Biochemist: The target is a YheU family protein from Saccharospirillum: MIIPFERLERETLEQVIREWLMRQGEDWGVEEGSLESAIERARQALSDGRLVLYWDATEENLTLADPRTVPSDDEQESYE

The starting binder is a nanobody, numbered sequentially along its chain: QVQLQESGGGLVQAGGSLRLSCAASGRTFGIQGMGWFRQAPGKEREFVAAIWPLIEFLNYADSVKGRFTISRDNAKNTVYLQMNSLKPEDTAVYYCAAKVSINIYTLKTYWGQGTQVTVSS

Structure prediction before any mutation:
């Protein structure tokens, strides 16, 4: 379920962003200084609609997602 | 499901420049990030640079920062690595990599076959 990111407190949204970034760049050399810049870039992407805040009812978890990859109610993509 | 083809490697003198290209094909719709890694003989593969188009973010290893620039074609299927002020220590096989979303939580990494860069002193 897509959630309006504006409803989250700033600190809470930042934590969701940090967790998402670490999954993206775990093996790709994300350094401490670049993480702050990446967080700001992710905030802009949310504002531009390039990313969405997604509530996963099954995992009971908030995450960022590419809106093109968010599962619909009627289907779920198969893993390859 | 994603194929990566590197090009632009070769032999260059120290202080010189090269531009690597990586073209992605196949199921490119889900690409979340692309980047470059390198492996010198007898060493582990190491991160060089990456680009994350959704957030317009670039990341570089400290050893190449200021000398290398990663960029992406507007068609978003090709990334480049501009390598300036090359040193003998930059000699390696350079690999293109792409992180592709297979579901909301899971990324899969695809690799190219590599292109040789040799920097002579």
């Amino acid at each position: 379920m897509i959630i309006p990111f504006e409803r989250l407190e700033r600190e809470t949204l930042e934590q969701v962003i940090r967790e998402w970034l670490m999954r993206q760049g775990e093996d790709w050399g994300v350094e401490e200084g670049s993480l702050e810049s990446a967080i700001e870039r992710a905030r802009q992407a949310l504002s531009d609609g390039r990313l969405v805040l997604y509530w996963d009812a099954t995992e009971e978890n908030l995450t960022l997602a590419d809106p093109r990859t968010v599962p619909s109610d009627d289907e779920q993509e198969s893993y390859e | 499901q994603v194929q990566l083809q590197e090009s632009g490697g070769g032999l260059v003198q120290a202080g010189g420049s090269l531009r690597l290209s990586c073209a992605a094909s196949g199921r490119t719709f889900g690409i979340q990030g692309m980047g470059w890694f390198r492996q010198a003989p007898g060493k582990e593969r190491e991160f060089v640079a990456a680009i994350w188009p959704l957030i317009e973010f670039l990341n570089y290893a400290d050893s190449v920062k200021g000398r290398f620039t990663i960029s992406r074609d507007n068609a978003k299927n090709t990334v480049y690595l501009q390598m300036n002020s090359l040193k003998p220590e930059d000699t390696a096989v350079y690999y293109c990599a792409a992180k592709v979303s297979i579901n909301i939580y899971t990324l899969k990494t695809y690799w190219g076959q590599g292109t040789q860069v040799t920097v002579s002193s």

Structural biologist: Every structure and binding effect here comes from computed predictions, not measurement.

Biochemist: Is F to S at position 29 worth making? In the binder's CDR1, F29 rests against target R68.

Structural biologist: Not for binding; no change is expected. Serine only grazes target D66 and R68, so the ring's contact seems dispensable. The starting design remains the parent.

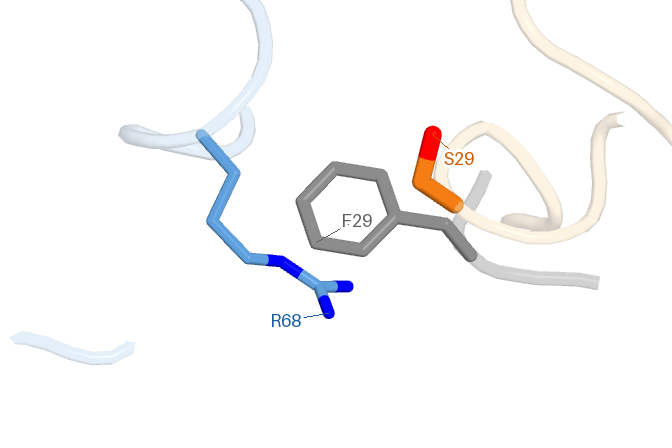
F to S at position 29 beside target R68, with the old side chain gray, the new one orange and target residues blue. Only one of the repeated predictions is pictured each time, with dashes for its possible hydrogen bonds; the description keeps to bonds found in a majority of the models.

Biochemist: In CDR2, I55 nestles against target W20, R41 and A42. Is I to D at position 55 bad news?

Structural biologist: Yes, predicted binding suffers badly, and the candidate has no reliable placement on the target. Burying a charge in this largely nonpolar patch is probably costly, even with R41 nearby.

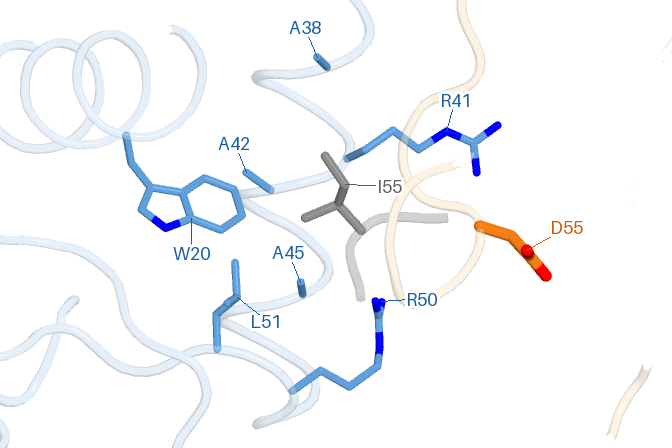
I to D at position 55, laid onto the parent's pose near target W20, R41 and A42.

Biochemist: In CDR3, K99 lies against target W28. Does K to R at position 99 make a stronger binder?

Structural biologist: No, it is predicted to bind about as well. Arginine keeps the W28 contact and adds a hydrogen bond to the target's Q24 backbone, without evident benefit. The parent stays.

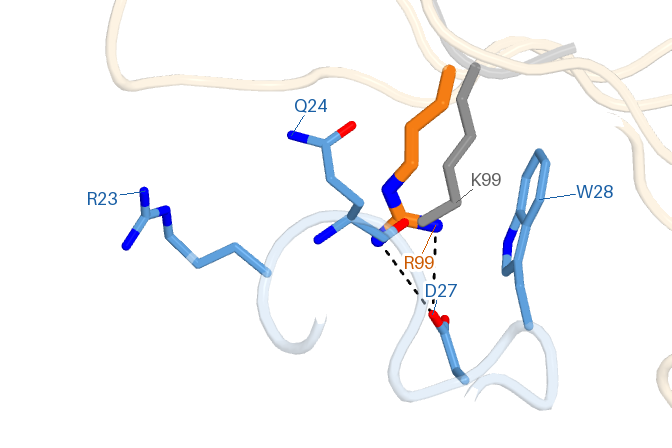
K to R at position 99, with target Q24 and W28.

Biochemist: Also in CDR3, I104 touches target Y54, T63 and A65. Does I to L at position 104 loosen the hold?

Structural biologist: No, the modelled hold becomes firmer, making this the new parent. Leucine meets target Y54 and D56, while binder W52 gains target V30 and binder Y105 gains target R23. Moving the side chain's branch outward may let the loop settle better.

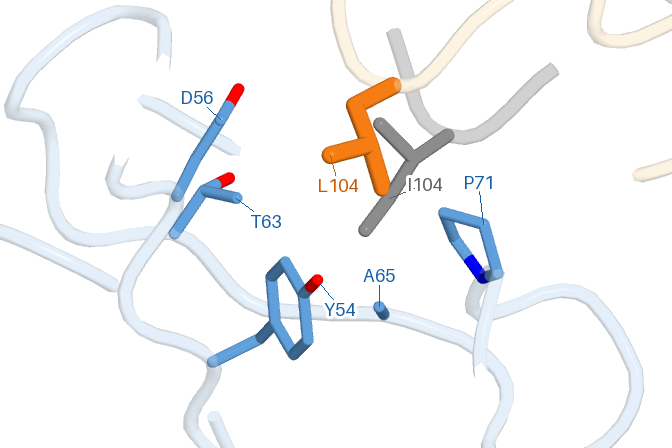
I to L at position 104, with target Y54, D56, T63 and A65.

Biochemist: Is E to L at position 56 an improvement? That CDR2 glutamate leans on target R50.

Structural biologist: No, predicted binding is neither better nor worse, so we keep the parent. Leucine still touches R50, and its backbone hydrogen-bonds to target R41. The negative charge appears unnecessary.

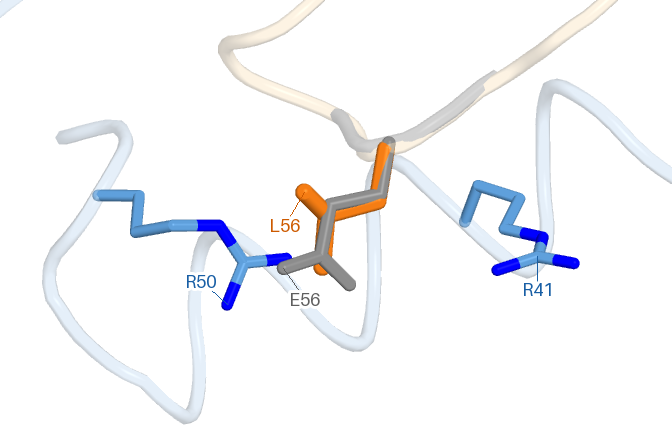
E to L at position 56, with target R41 and R50.

Biochemist: Are L to Y at position 104 and Y to V at position 105 worthwhile together? L104 touches target Y54 and D56; Y105 contacts target R23, E59 and T63 and hydrogen-bonds to D56.

Structural biologist: Probably not; binding is predicted to fall. Y104 touches target Y54, V70 and P71, while V105 retains only E59. Losing the D56 hydrogen bond could matter, but the mutations' effects can't be separated.

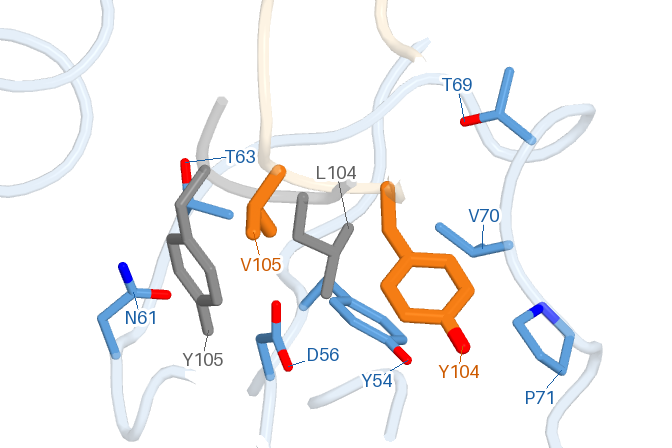
L to Y at position 104 and Y to V at position 105 near target Y54, D56 and V70, with the old binder laid onto the new pose.

Biochemist: In CDR3, T109 just brushes target W28. Does T to D at position 109 spell trouble?

Structural biologist: No, predicted binding rises, and this becomes the parent. Aspartate lies against W28 and hydrogen-bonds to it, plausibly through the indole NH. Binder W52 and K99 gain hydrogen bonds to the target backbone at Q24 and E26, respectively. Together these seem to outweigh losses such as K99's salt bridge with target D27.

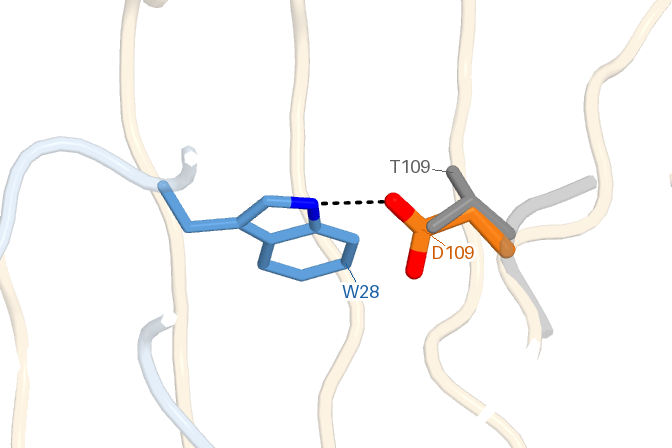
T to D at position 109, with target W28.

Biochemist: In CDR2, N59 hydrogen-bonds to the target backbone at W28 and G29. Is the candidate with N to S at position 59 stronger?

Structural biologist: No, it's predicted to be weaker. Serine keeps the W28 bond but merely touches G29, probably for lack of reach. The hydrogen bonds just gained by binder W52, K99 and D109 also disappear.

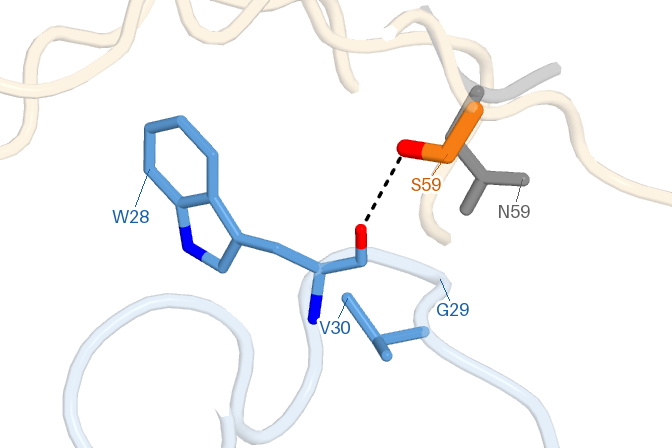
N to S at position 59, with target W28 and G29.

Biochemist: In CDR2, W52 contacts target Q24, G25, W28 and V30, and bonds to Q24's backbone. Does W to L at position 52 reduce the hold?

Structural biologist: Yes, the computed hold is greatly reduced. Leucine hardly reaches Q24 and V30, and binder D109 loses target W28. A smaller aliphatic group apparently can't fill the indole's space.

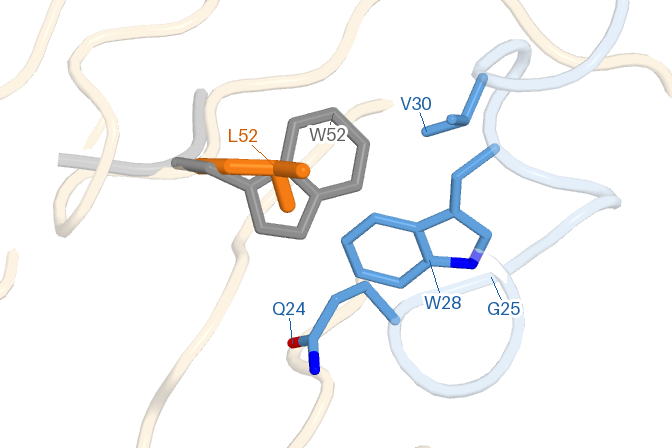
W to L at position 52, with target Q24, G25, W28 and V30.

Biochemist: With those same tryptophan contacts at stake, does W to F at position 52 improve things?

Structural biologist: No, the prediction is a regression, though milder than with leucine. Phenylalanine keeps target Q24, W28 and V30 but loses G25 and the hydrogen bond. An aromatic ring seems to replace only part of what indole offers.

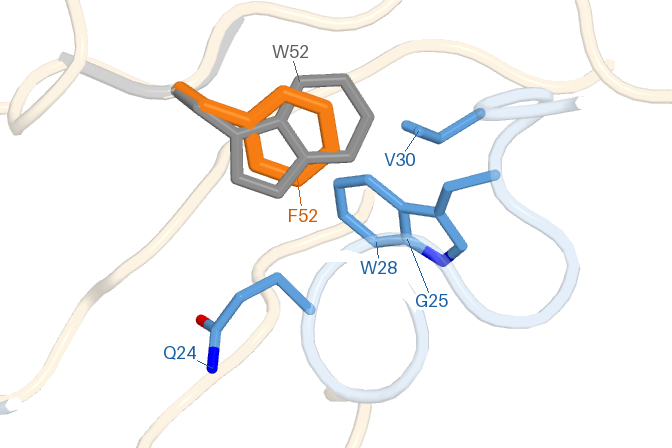
W to F at position 52, with target Q24, G25, W28 and V30.

Biochemist: Is it worth pairing W to Y at position 52 with I to L at position 55? W52 spans that same patch, and I55 meets target W20, R41 and A42.

Structural biologist: Probably not; a steep fall in binding is predicted. L55 preserves its neighbors, whereas Y52 keeps only target W28. That points toward position 52, although neither mutation is tested alone.

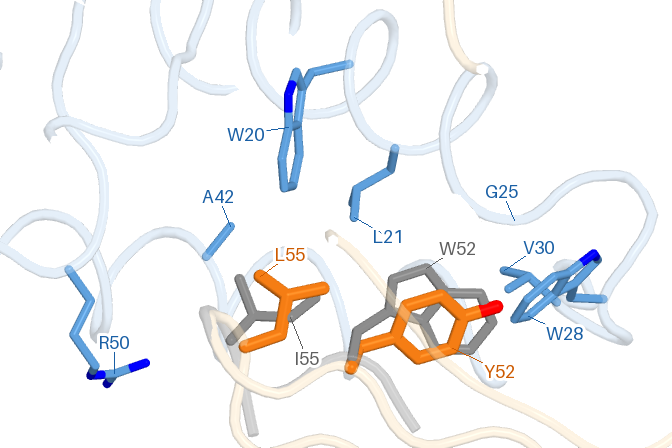
W to Y at position 52 and I to L at position 55, with target W20, W28, V30 and A42.

Biochemist: In CDR2, F57 sits against target A38 and R41 on a helix. Is F to Y at position 57 harmful?

Structural biologist: Yes, modelled binding suffers. Tyrosine keeps the same partners, though binder W52 loses its bond to target Q24. The local contacts don't explain the decline.

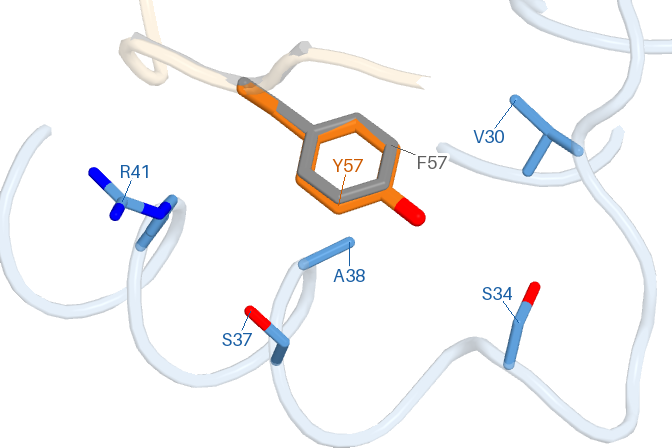
F to Y at position 57, with target A38 and R41.

Biochemist: K99 now touches target Q24 and W28 and bonds to E26's backbone. Does K to S at position 99 strengthen binding?

Structural biologist: No, the candidate is predicted to be much weaker. Serine retains only W28, and binder W52, Y105 and D109 lose hydrogen bonds. Reaching the target backbone probably takes a long side chain, and positive charge may suit this acidic loop.

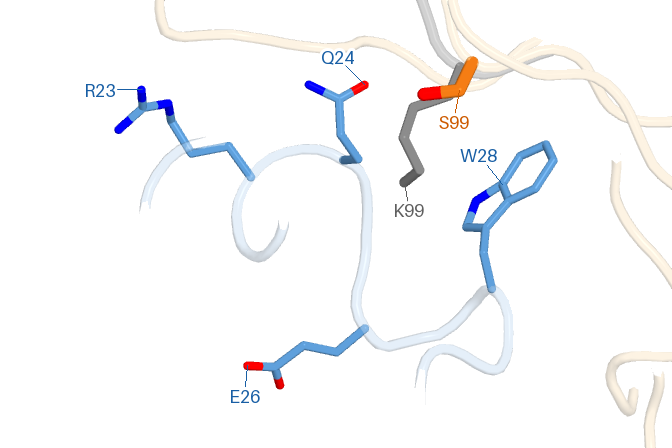
K to S at position 99, with target Q24, E26 and W28.

Biochemist: In CDR2, A50 is tucked against target W28. Does A to S at position 50 weaken the grip?

Structural biologist: Yes, the predicted grip weakens. Serine bonds to W28's backbone, but binder W52 and K99 lose their bonds to the target backbone. A small nonpolar group may suit this spot better.

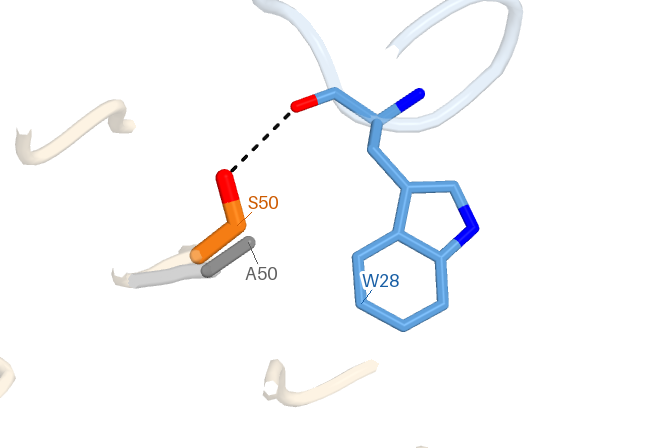
A to S at position 50, with target W28.

Biochemist: Is P to W at position 53 a step forward? This CDR2 proline only skims target R50.

Structural biologist: No, it's a predicted step back. Tryptophan finds no lasting partner, and binder W52 and K99 again lose their bonds to the target backbone. Proline may help by shaping the loop.

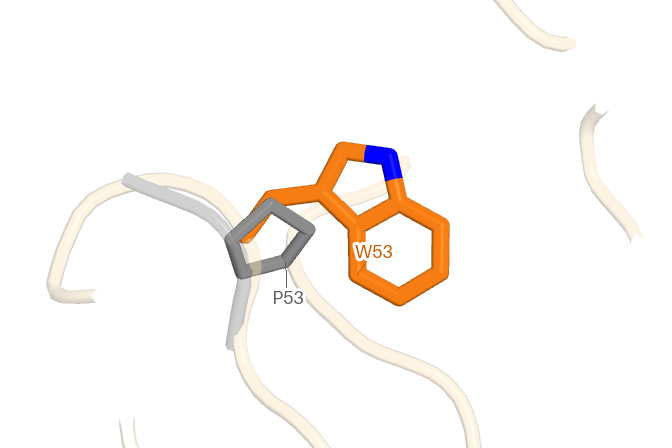
P to W at position 53, with no target residue close enough to draw.

Biochemist: Next door, L54 touches target D66, and its backbone bonds to target R50. Would L to F at position 54 pay off?

Structural biologist: Probably not; binding is expected to drop sharply. Both interactions survive, although binder Y105 loses a bond to target N61. The ring may fit poorly, but the contacts don't account for so large a drop.

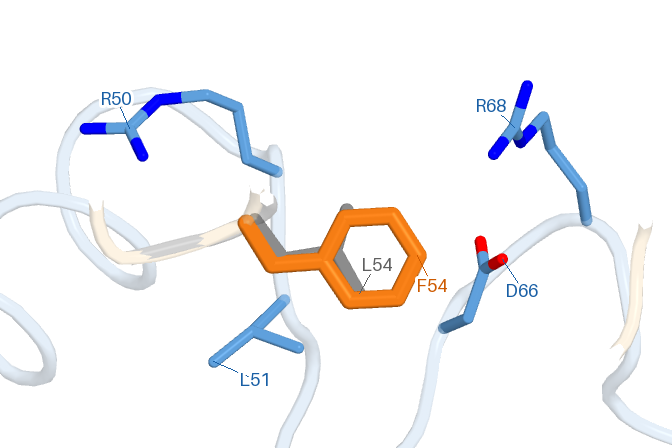
L to F at position 54, with target R50 and D66.

Biochemist: In CDR1, G33 makes only glancing contact with target W28. Is G to Q at position 33 bad for binding?

Structural biologist: Yes, by prediction it is. Glutamine touches W28 and bonds to the target's Q24 backbone, while binder W52 trades that bond and its W28 and V30 contacts for target W20 and L21. The added bulk seems to displace W52.

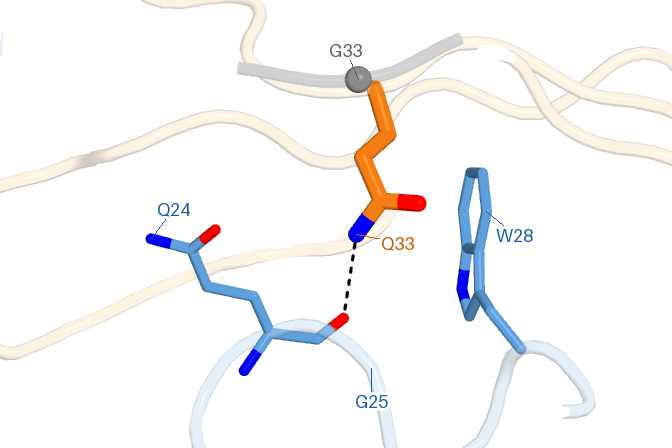
G to Q at position 33, with target Q24 and W28.

Biochemist: Do K to R at position 99 and S to Q at position 101 together give a stronger binder? K99 engages target Q24, E26 and W28; S101, also in CDR3, has no consistent partner.

Structural biologist: Yes, stronger in the prediction, and both mutations join the parent. R99 bonds to the backbone of Q24 and E26 while touching W28; Q101 only grazes Q24. Those bonds may help, but arginine alone looked neutral on an earlier parent, so neither mutation can take the credit.

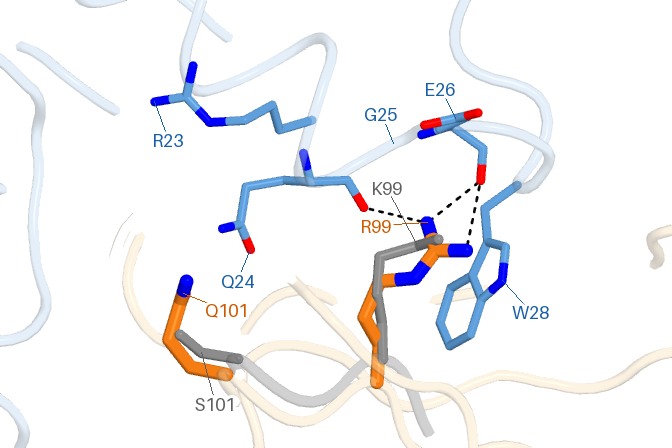
K to R at position 99 and S to Q at position 101, with target Q24, E26 and W28.

Biochemist: Do L to D at position 54 and D to Q at position 109 lessen the hold? L54 contacts target D66 and bonds through its backbone to R50; D109 touches and hydrogen-bonds to target W28.

Structural biologist: Yes, the modelled hold is far weaker. Q109 keeps its W28 interactions, while D54 keeps the backbone bond but loses D66. Repulsion between the aspartates is plausible, though the paired change leaves the cause uncertain.

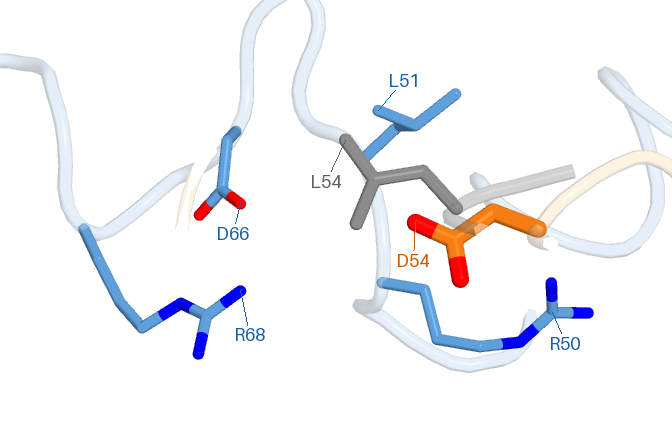
L to D at position 54, with target R50 and D66.

Biochemist: Which design comes out best overall?

Structural biologist: The one carrying I to L at position 104, T to D at position 109, K to R at position 99 and S to Q at position 101. It has a confidently modelled interface and is predicted to bind far better than the start: QVQLQESGGGLVQAGGSLRLSCAASGRTFGIQGMGWFRQAPGKEREFVAAIWPLIEFLNYADSVKGRFTISRDNAKNTVYLQMNSLKPEDTAVYYCAARVQINLYTLKDYWGQGTQVTVSS

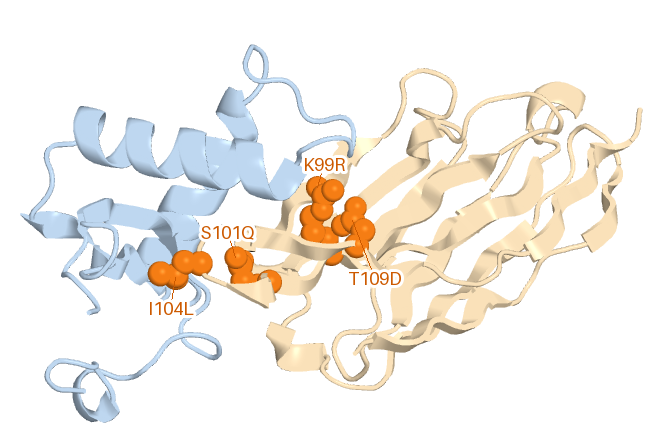
The final complex, with the target pale blue, the binder pale orange and side chains differing from the start as orange spheres.

Biochemist: So what does this target want from a binder?

Structural biologist: The predictions favor enclosing target W28 with binder F37 and F47 from the framework, small A50 and A97, and W52. Around it, they favor hydrogen bonds: aspartate at 109 to W28, and asparagine at 59 and a long basic residue at 99 to the target's loop backbone.

On the flanks, they prefer binder L54 by target D66, nonpolar I55 and F57 against the target's helices, and L104 with Y105 around target Y54 and D56. Binder positions 29 and 56 look tolerant.

They disfavor replacing binder W52 or P53, shortening 59 or 99, adding bulk at 33 or 54, adding hydroxyls at 50 or 57, and placing acid at 55 and possibly 54. A new hydrogen bond appears to offer little if it disturbs the network around target Q24 and W28.